The target is the transcription regulator PadR N-terminal domain-containing protein from Bradyrhizobium sp. LTSP849.

Target sequence: MISRLEELMLHIVLRGQGEATATDVQGQLSDAEGRERSFGAVFTTLDRMSAKKLVMWRKGTAQSRPGGRAPRLYEITGAGRAALDEAFRARQFASGFDAAPGLRGAKP

Starting minibinder: SKREKLRRKFDAAVDSLGKVFLARVSSRRKARKIRKAAKRYKESYADLDGSEARQKAALEEFATELADIEEEDEEEEEEE

Modelled complex:
Amino acid sequence: MISRLEELMLHIVLRGQGEATATDVQGQLSDAEGRERSFGAVFTTLDRMSAKKLVMWRKGTAQSRPGGRAPRLYEITGAGRAALDEAFRARQFASGFDAAPGLRGAKP
Amino acid sequence: SKREKLRRKFDAAVDSLGKVFLARVSSRRKARKIRKAAKRYKESYADLDGSEARQKAALEEFATELADIEEEDEEEEEEE
């Protein structure tokens, strides 16, 4: 079971379509929560989520920019997507709303 | 001042992130590289003109560098 923070971050990474940096995630998470999240907390959470195989990353292309070091580009994994689906179903049951038989990617 | 608070916040963030990675590496070579990077970022980016956005960019570069150090192969030992 993933935490609420991990759930939010997985949605952000998913929307990023394999192009989300840790700074992107931080910005979108801060907007969603209505308060500033520290970068260190975001980065270490992404790192922990990577160790749990909920996300993966690849090195971005080196673009012309100050500093020169390419950021990590995060992408959700199959395990990460499954974790989002699990959290969604749990919220549906807790609310008294039955899960629809036609869930995204309906199971055989 | 606001500017000094942001600098202290940046320095603390660099140190905190460095401690996390130092606890995870066992190589003396990697630990030395992490400490040098932390010092470099605090000295080179300590006064980022009070810009929180530039501090965030610097922190991402720093974190990425630490992660790269952690992933280095151990077969190429650097003895000084």

Every structure and binding effect below was predicted by computer rather than measured.

## Round 1: Glu60Tyr

It would seem that the binder swap Glu60Tyr left predicted affinity far below that of the starting design. On binder helix 3, Glu60 had hydrogen-bonded to the backbone of target Ala22 and Thr23 and to the Thr23 side chain, while resting against target Phe39. The variant could not be placed reliably, probably because a bulky ring cannot reproduce a carboxylate's hydrogen bonds.

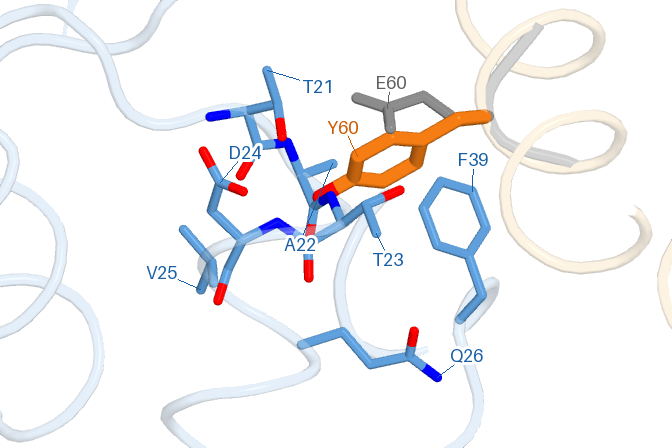
Glu60Tyr overlaid on the earlier pose, with the old side chain gray, the new one orange and target residues, including Ala22, Thr23 and Phe39, blue. The close-ups each come from a single predicted structure, whose polar contacts are dashed; the text counts only contacts that most of the models share.

## Round 2: Phe21Asp/Leu59Gln/Glu65Met

Under Phe21Asp/Leu59Gln/Glu65Met, modelled binding was far worse. Binder Phe21, on helix 1, had leaned on target Phe43, while Leu59 and Glu65, on helix 3, met target Phe39 and Arg69 respectively. No dependable complex emerged. Polar groups facing the target's aromatic rings are a plausible cause, though no swap was isolated.

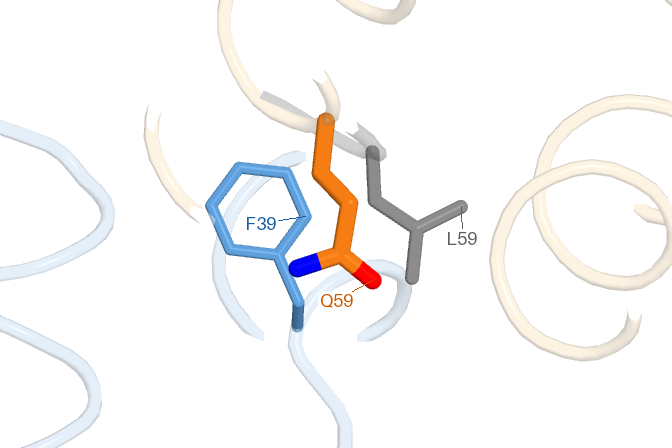
Leu59Gln beside target Phe39.

## Round 3: Glu60Val

With Glu60Val, predicted binding went down sharply, and the binder's placement became uncertain. Valine is compact, but its side chain cannot hydrogen-bond to target Ala22 or Thr23, suggesting that bulk was not tyrosine's only problem.

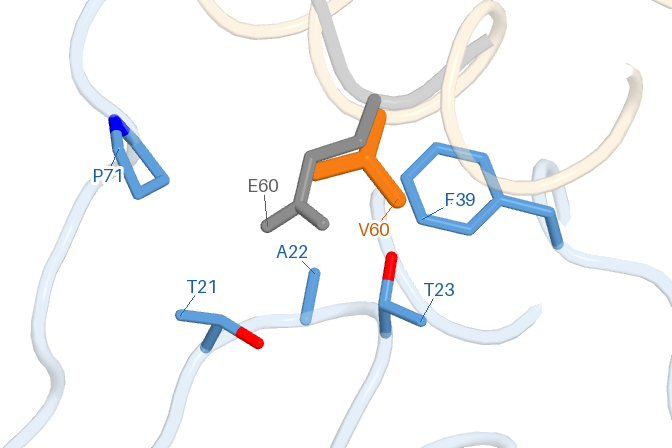
Glu60Val overlaid on the earlier pose near target Ala22, Thr23 and Pro71.

## Round 4: Leu59Phe

Following Leu59Phe, the target was expected to be bound less well than by the running best. Leucine had sat against target Phe39, and phenylalanine gave no trustworthy arrangement. Both are hydrophobic, so shape probably matters here too.

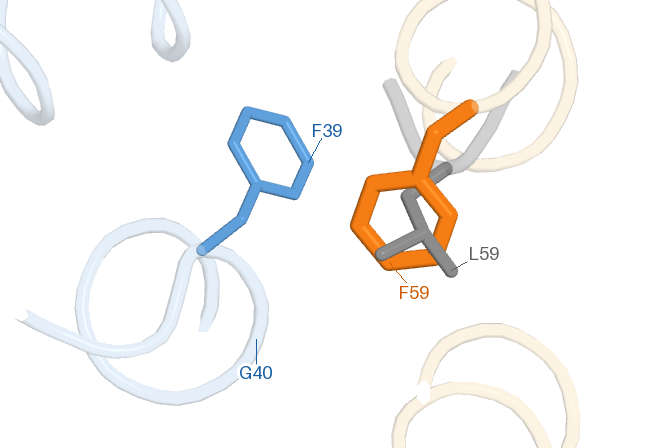
Leu59Phe beside target Phe39 and Gly40.

## Round 5: Glu60Arg

Glu60Arg appeared to leave computed affinity far lower, with no clear binding mode. The backbone NH groups around target Ala22 and Thr23 call for a hydrogen-bond acceptor, so arginine, a long, positive donor, was presumably a poor match.

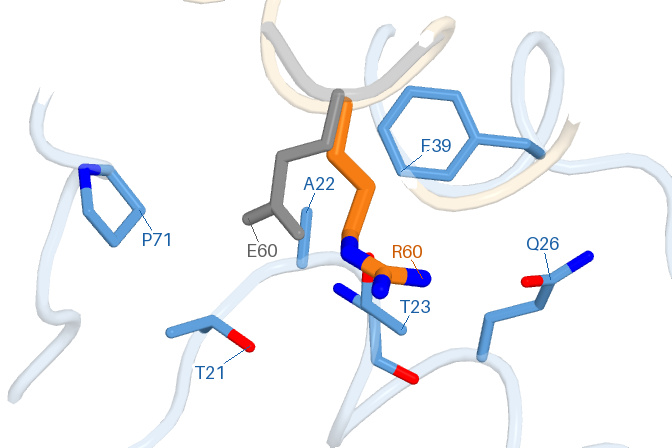
Glu60Arg overlaid on the earlier pose near target Ala22, Thr23 and Gln26.

## Round 6: Glu60Lys

Under Glu60Lys, predicted binding was again far worse, and the complex was unresolved. Aromatic, aliphatic and positive replacements had now fared alike, pointing to the loss they shared: the carboxylate facing target Ala22 and Thr23.

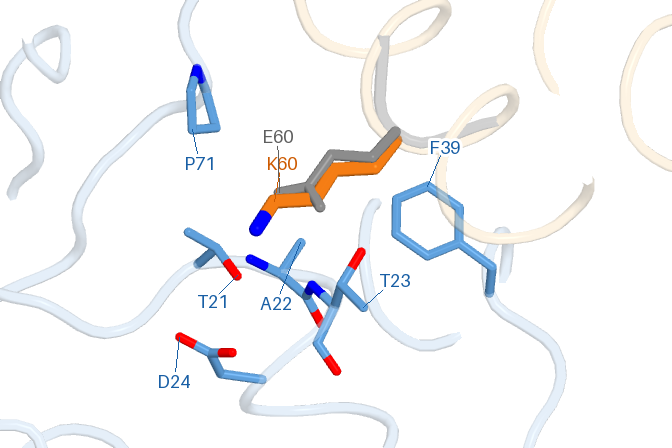
Glu60Lys overlaid on the earlier pose near target Ala22, Thr23 and Asp24.

## Round 7: Leu17Phe/Arg24Glu/Glu61Gln

With Leu17Phe/Arg24Glu/Glu61Gln, modelled binding fell steeply. Binder Leu17 had only grazed target Phe43 and Thr44, as binder Glu61 had target Gly68 and Arg69. Binder Arg24, on helix 1, had formed a salt bridge with target Asp47. Reversing that charge may have caused repulsion, but with combined swaps and no reliable structure, the blame cannot be assigned.

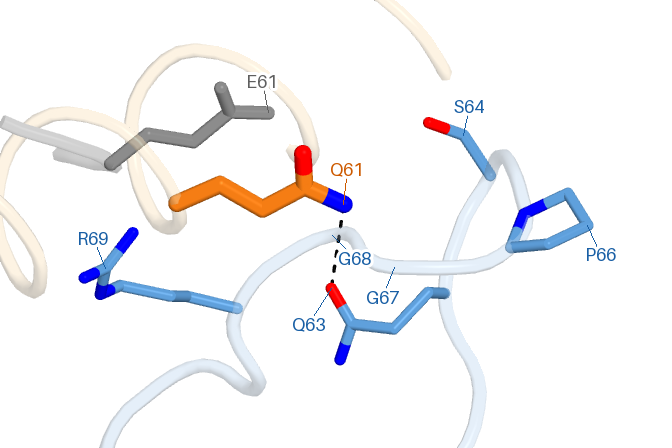
Glu61Gln near target Gln63, Ser64 and Arg69.

## Round 8: Glu52Asn/Lys56Leu/Leu59Trp

Following Glu52Asn/Lys56Leu/Leu59Trp, binding was predicted to be weaker than for the running best. Along binder helix 3, Glu52 had lain near the like-charged target Glu36, Lys56 had brushed target Thr23, Gln26 and Glu36, and Leu59 had met target Phe39. The new geometry was uncertain. Any relief from repulsion may have been outweighed by tryptophan's bulk or the lost lysine.

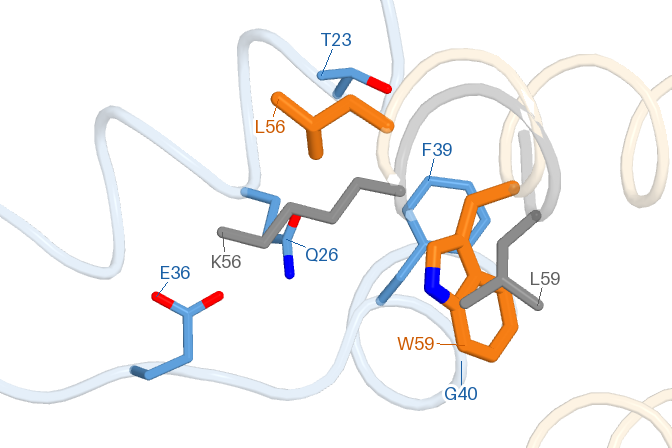
Lys56Leu/Leu59Trp overlaid on the earlier pose near target Thr23, Glu36 and Phe39.

## Round 9: Glu52Ile/Lys56Arg/Glu65Asp

It would seem that Glu52Ile/Lys56Arg/Glu65Asp lowered predicted affinity. These swaps removed the acid near target Glu36, kept binder position 56 positive and shortened the side chain lying against target Arg69. Without a convincing model of the complex, the contacts cannot explain the loss.

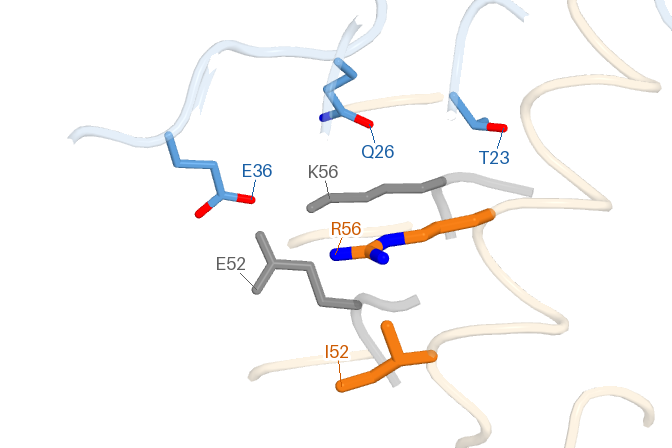
Glu52Ile/Lys56Arg near target Thr23, Gln26 and Glu36.

## Round 10: Glu61Arg

Under Glu61Arg, computed binding was worse. The glutamate had skimmed target Gly68 and Arg69, and the arginine lightly touched target Arg65 and Arg69. Elsewhere, binder Leu17 settled against target Phe43, while binder Glu60 came off target Phe39. Adding positive charge beside the arginine-rich loop was probably unfavorable.

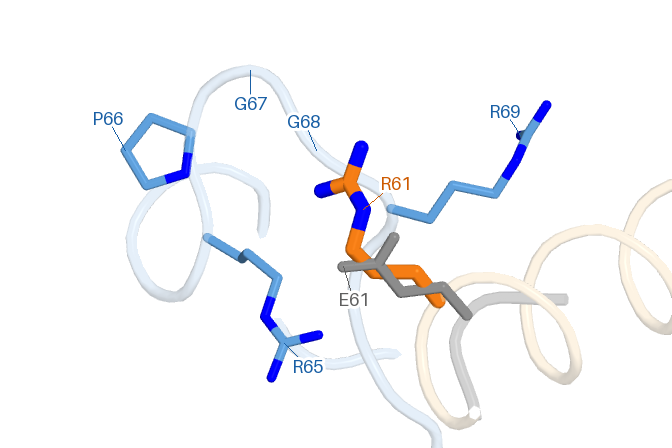
Glu61Arg beside the target loop from Arg65 to Arg69.

## Round 11: Val20Arg/Ala63Gly/Glu70Lys

With Val20Arg/Ala63Gly/Glu70Lys, predicted binding went up greatly, and this became the running best. On binder helix 1, Val20 had hardly reached target Thr44, whereas the longer Arg20 lay across target Gly40, Ala41 and Thr44. On helix 3, Lys70 turned a like-charge pairing with target Asp47 into a salt bridge.

Binder Gly63 gave up alanine's packing against target Phe39 and Phe43, keeping only a faint touch on the latter, and binder Glu60 shifted its packing from target Phe39 to Pro71. Wider coverage and better charge pairing could both have helped, but no swap can be credited alone.

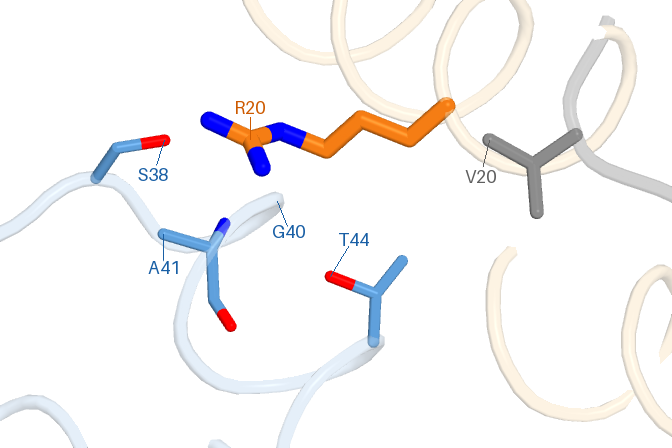
Val20Arg near target Gly40, Ala41 and Thr44.

## Round 12: Glu65Asp

Following Glu65Asp, the target was expected to be bound far less well than by the new running best. Aspartate kept glutamate's packing and salt bridge with target Arg69, but binder Glu61 lost its salt bridge to target Arg65. The shorter side chain may have unsettled the fit along this loop, though the contacts only partly explain so large a drop.

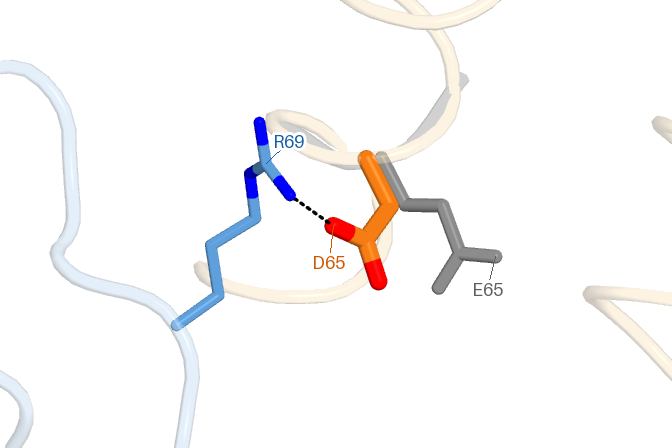
Glu65Asp beside target Arg69.

## Round 13: Asp68Glu

Asp68Glu appeared to leave modelled affinity higher, and was carried forward. On binder helix 3, Asp68 had formed salt bridges with target Arg69 and Arg72, while Glu68 kept only the link to Arg69. Extra reach might make that pairing more comfortable, but the contacts do not account for the gain.

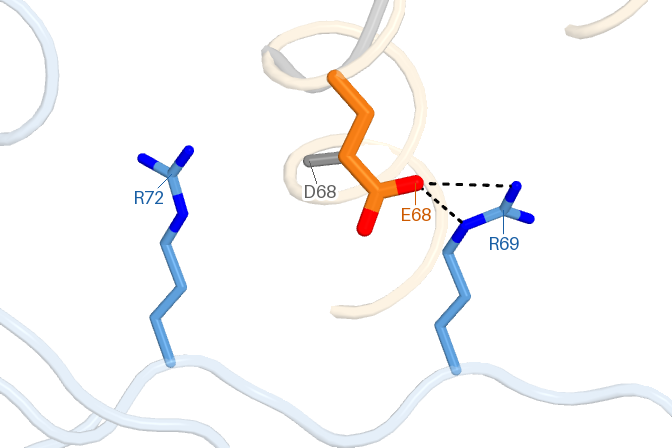
Asp68Glu with target Arg69 and Arg72.

## Round 14: Leu59Met/Gly63Ser/Glu71Arg

Under Leu59Met/Gly63Ser/Glu71Arg, predicted binding was far worse. Binder Met59 still met target Phe39, and Ser63 pressed against target Phe39 and Phe43. Binder Glu71 had sat near the like-charged target Asp47 but formed a salt bridge with target Arg72, whereas Arg71 found no lasting partner. Binder Arg24 also lost its bridge to target Asp47. The broken charge pairs may have outweighed the added packing.

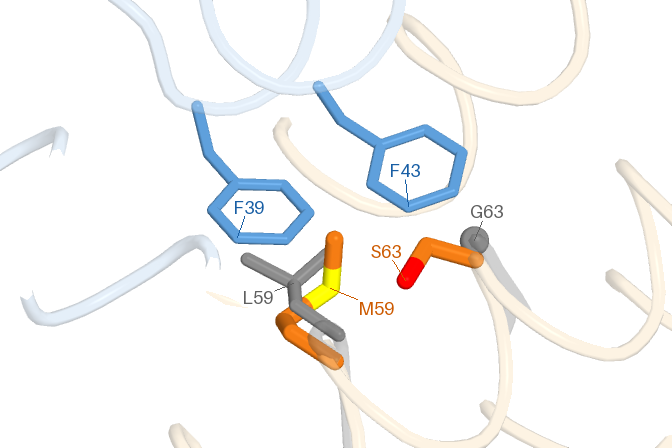
Leu59Met/Gly63Ser beside target Phe39 and Phe43.

## Round 15: Tyr41Leu/Glu60Pro/Thr64Asp

With Tyr41Leu/Glu60Pro/Thr64Asp, computed binding dropped heavily, leaving no credible pose. Tyr41, on binder helix 2, had grazed target Arg65, and binder Thr64 had brushed target Phe43 and the stretch from Arg69 to Arg72. Proline is a likely suspect, since it removed the hydrogen-bonding carboxylate and can distort a helix, but it was not tested alone.

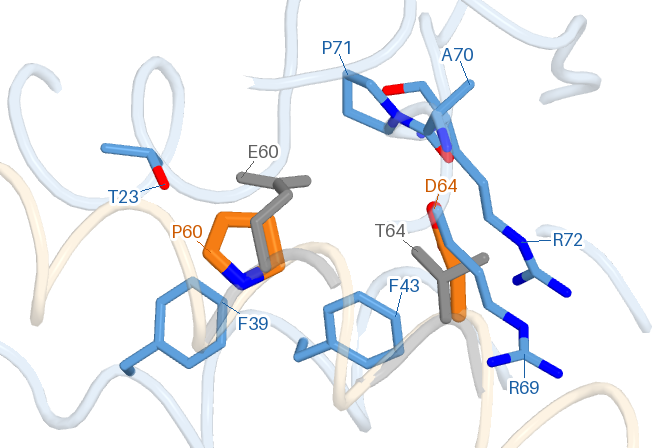
Glu60Pro/Thr64Asp overlaid on the earlier pose near target Thr23, Phe43 and Pro71.

## Round 16: Ser16Asp/Glu60Asp

Following Ser16Asp/Glu60Asp, the target was predicted to be bound better than by the running best, and both swaps were kept. On binder helix 1, Ser16 had lacked a steady partner, while Asp16 hydrogen-bonded to target Ser38. Binder Asp60 preserved glutamate's hydrogen bonds to target Ala22 and Thr23 and also bonded to target Thr21.

Nearby, binder Ala57 came to rest on target Ser64 and binder Thr64 hydrogen-bonded to the backbone of target Ala70, although binder Glu61 stopped packing against target Gly68. The shorter acid may have let helix 3 sit closer, but either swap could have driven the gain.

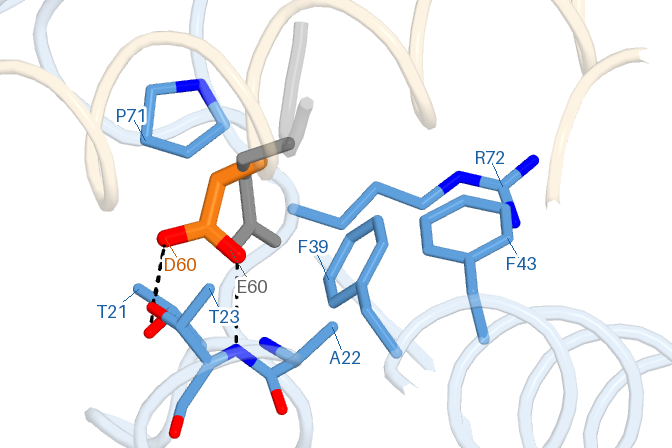
Glu60Asp near target Thr21, Ala22, Thr23 and Pro71.

## Round 17: Leu59Phe/Gly63Lys

It would seem that Leu59Phe/Gly63Lys left predicted affinity far lower, with no settled placement. Phenylalanine had already done poorly by itself opposite target Phe39. Lysine may have added to the trouble by putting a long, charged chain where glycine had just cleared target Phe43.

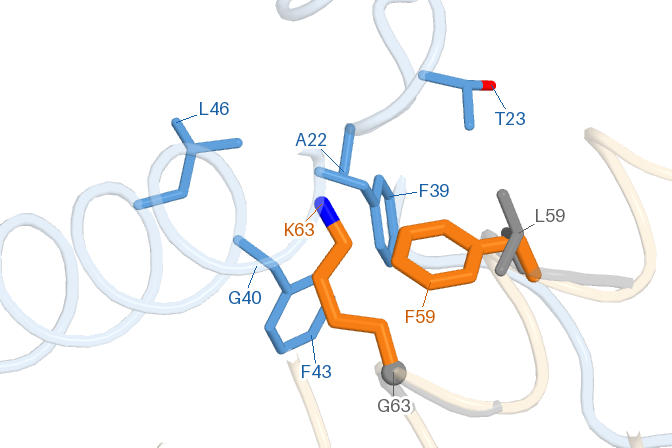
Leu59Phe/Gly63Lys overlaid on the earlier pose near target Phe39, Phe43 and Leu46.

## Round 18: Phe21Ile/Leu59Tyr/Asp60Tyr

Under Phe21Ile/Leu59Tyr/Asp60Tyr, modelled binding was far worse, and the complex was poorly defined. Binder Phe21 had covered target Phe43 and Thr44, and binder Leu59 had met target Phe39. Reshaping both while removing the carboxylate at target Thr21 to Thr23 probably disrupted packing and hydrogen bonding together.

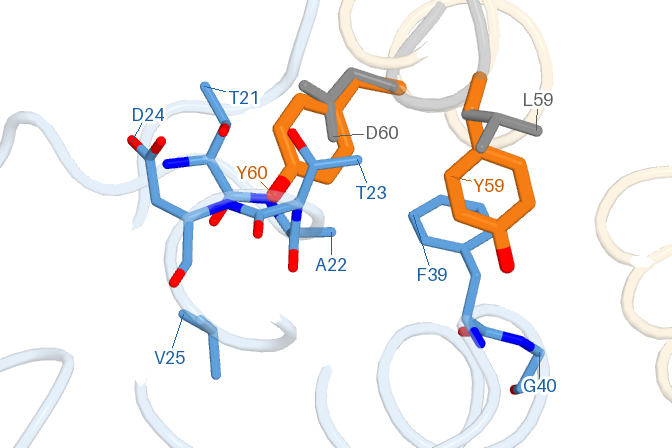
Leu59Tyr/Asp60Tyr overlaid on the earlier pose near target Thr21, Thr23 and Phe39.

## Round 19: Leu59His/Asp60Leu

With Leu59His/Asp60Leu, predicted binding fell a long way, and the binder could not be positioned with confidence. Histidine offered target Phe39 a more polar neighbor, while leucine's side chain offered target Thr21 to Thr23 no hydrogen bonds. Either mismatch could have contributed.

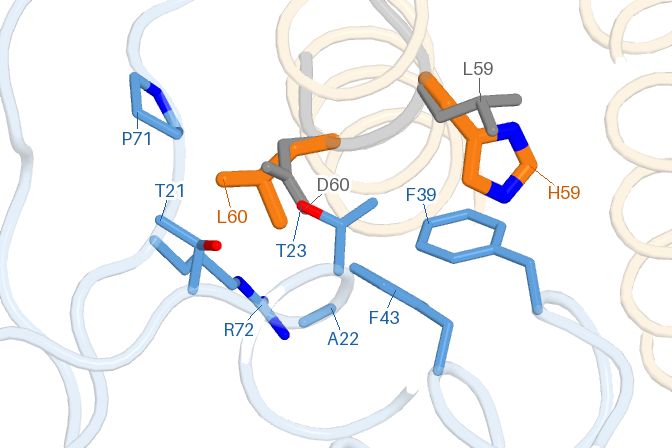
Leu59His/Asp60Leu overlaid on the earlier pose near target Thr21, Thr23 and Phe39.

## What the target wants

The overall best design carried Ser16Asp/Val20Arg/Glu60Asp/Ala63Gly/Asp68Glu/Glu70Lys. Its interface was confidently modelled, and it was predicted to bind far better than the start.

Final sequence: SKREKLRRKFDAAVDDLGKRFLARVSSRRKARKIRKAAKRYKESYADLDGSEARQKAALDEFGTELAEIKEEDEEEEEEE

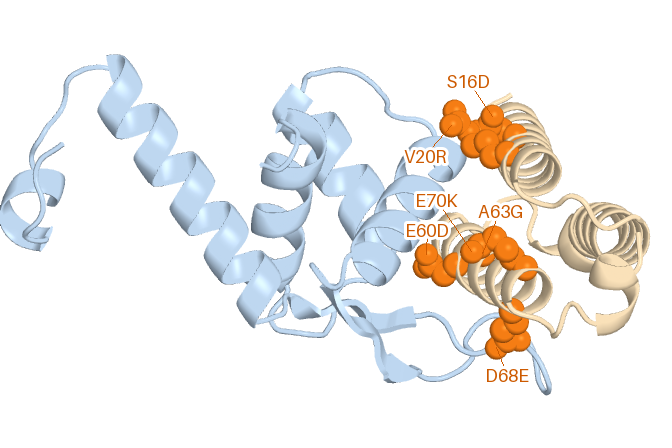
The final complex, with the target pale blue, the binder pale orange and side chains that differ from the start as orange spheres.

Above all, the predictions favor a carboxylate at binder position 60, facing target Thr21 to Thr23. They also favor hydrophobic cover for target Phe39 and Phe43, supplied by binder Leu17, Phe21, Leu59 and Ala67, with a small residue at position 63.

Around that core, the favored design pairs binder Arg24 and Lys70 with target Asp47, and sets binder Glu61, Glu65 and Glu68 along the target loop bearing Arg65 and Arg69. Binder Arg20 extends the packing and Asp16 adds hydrogen bonding, though neither was tested alone.

The predictions argue against losing the acid at binder position 60, putting rings or polar groups at 59, making 61 positive or shortening Glu65. More tentatively, since those swaps came in groups, they discourage enlarging position 63 or reversing the charge at 24 or 71.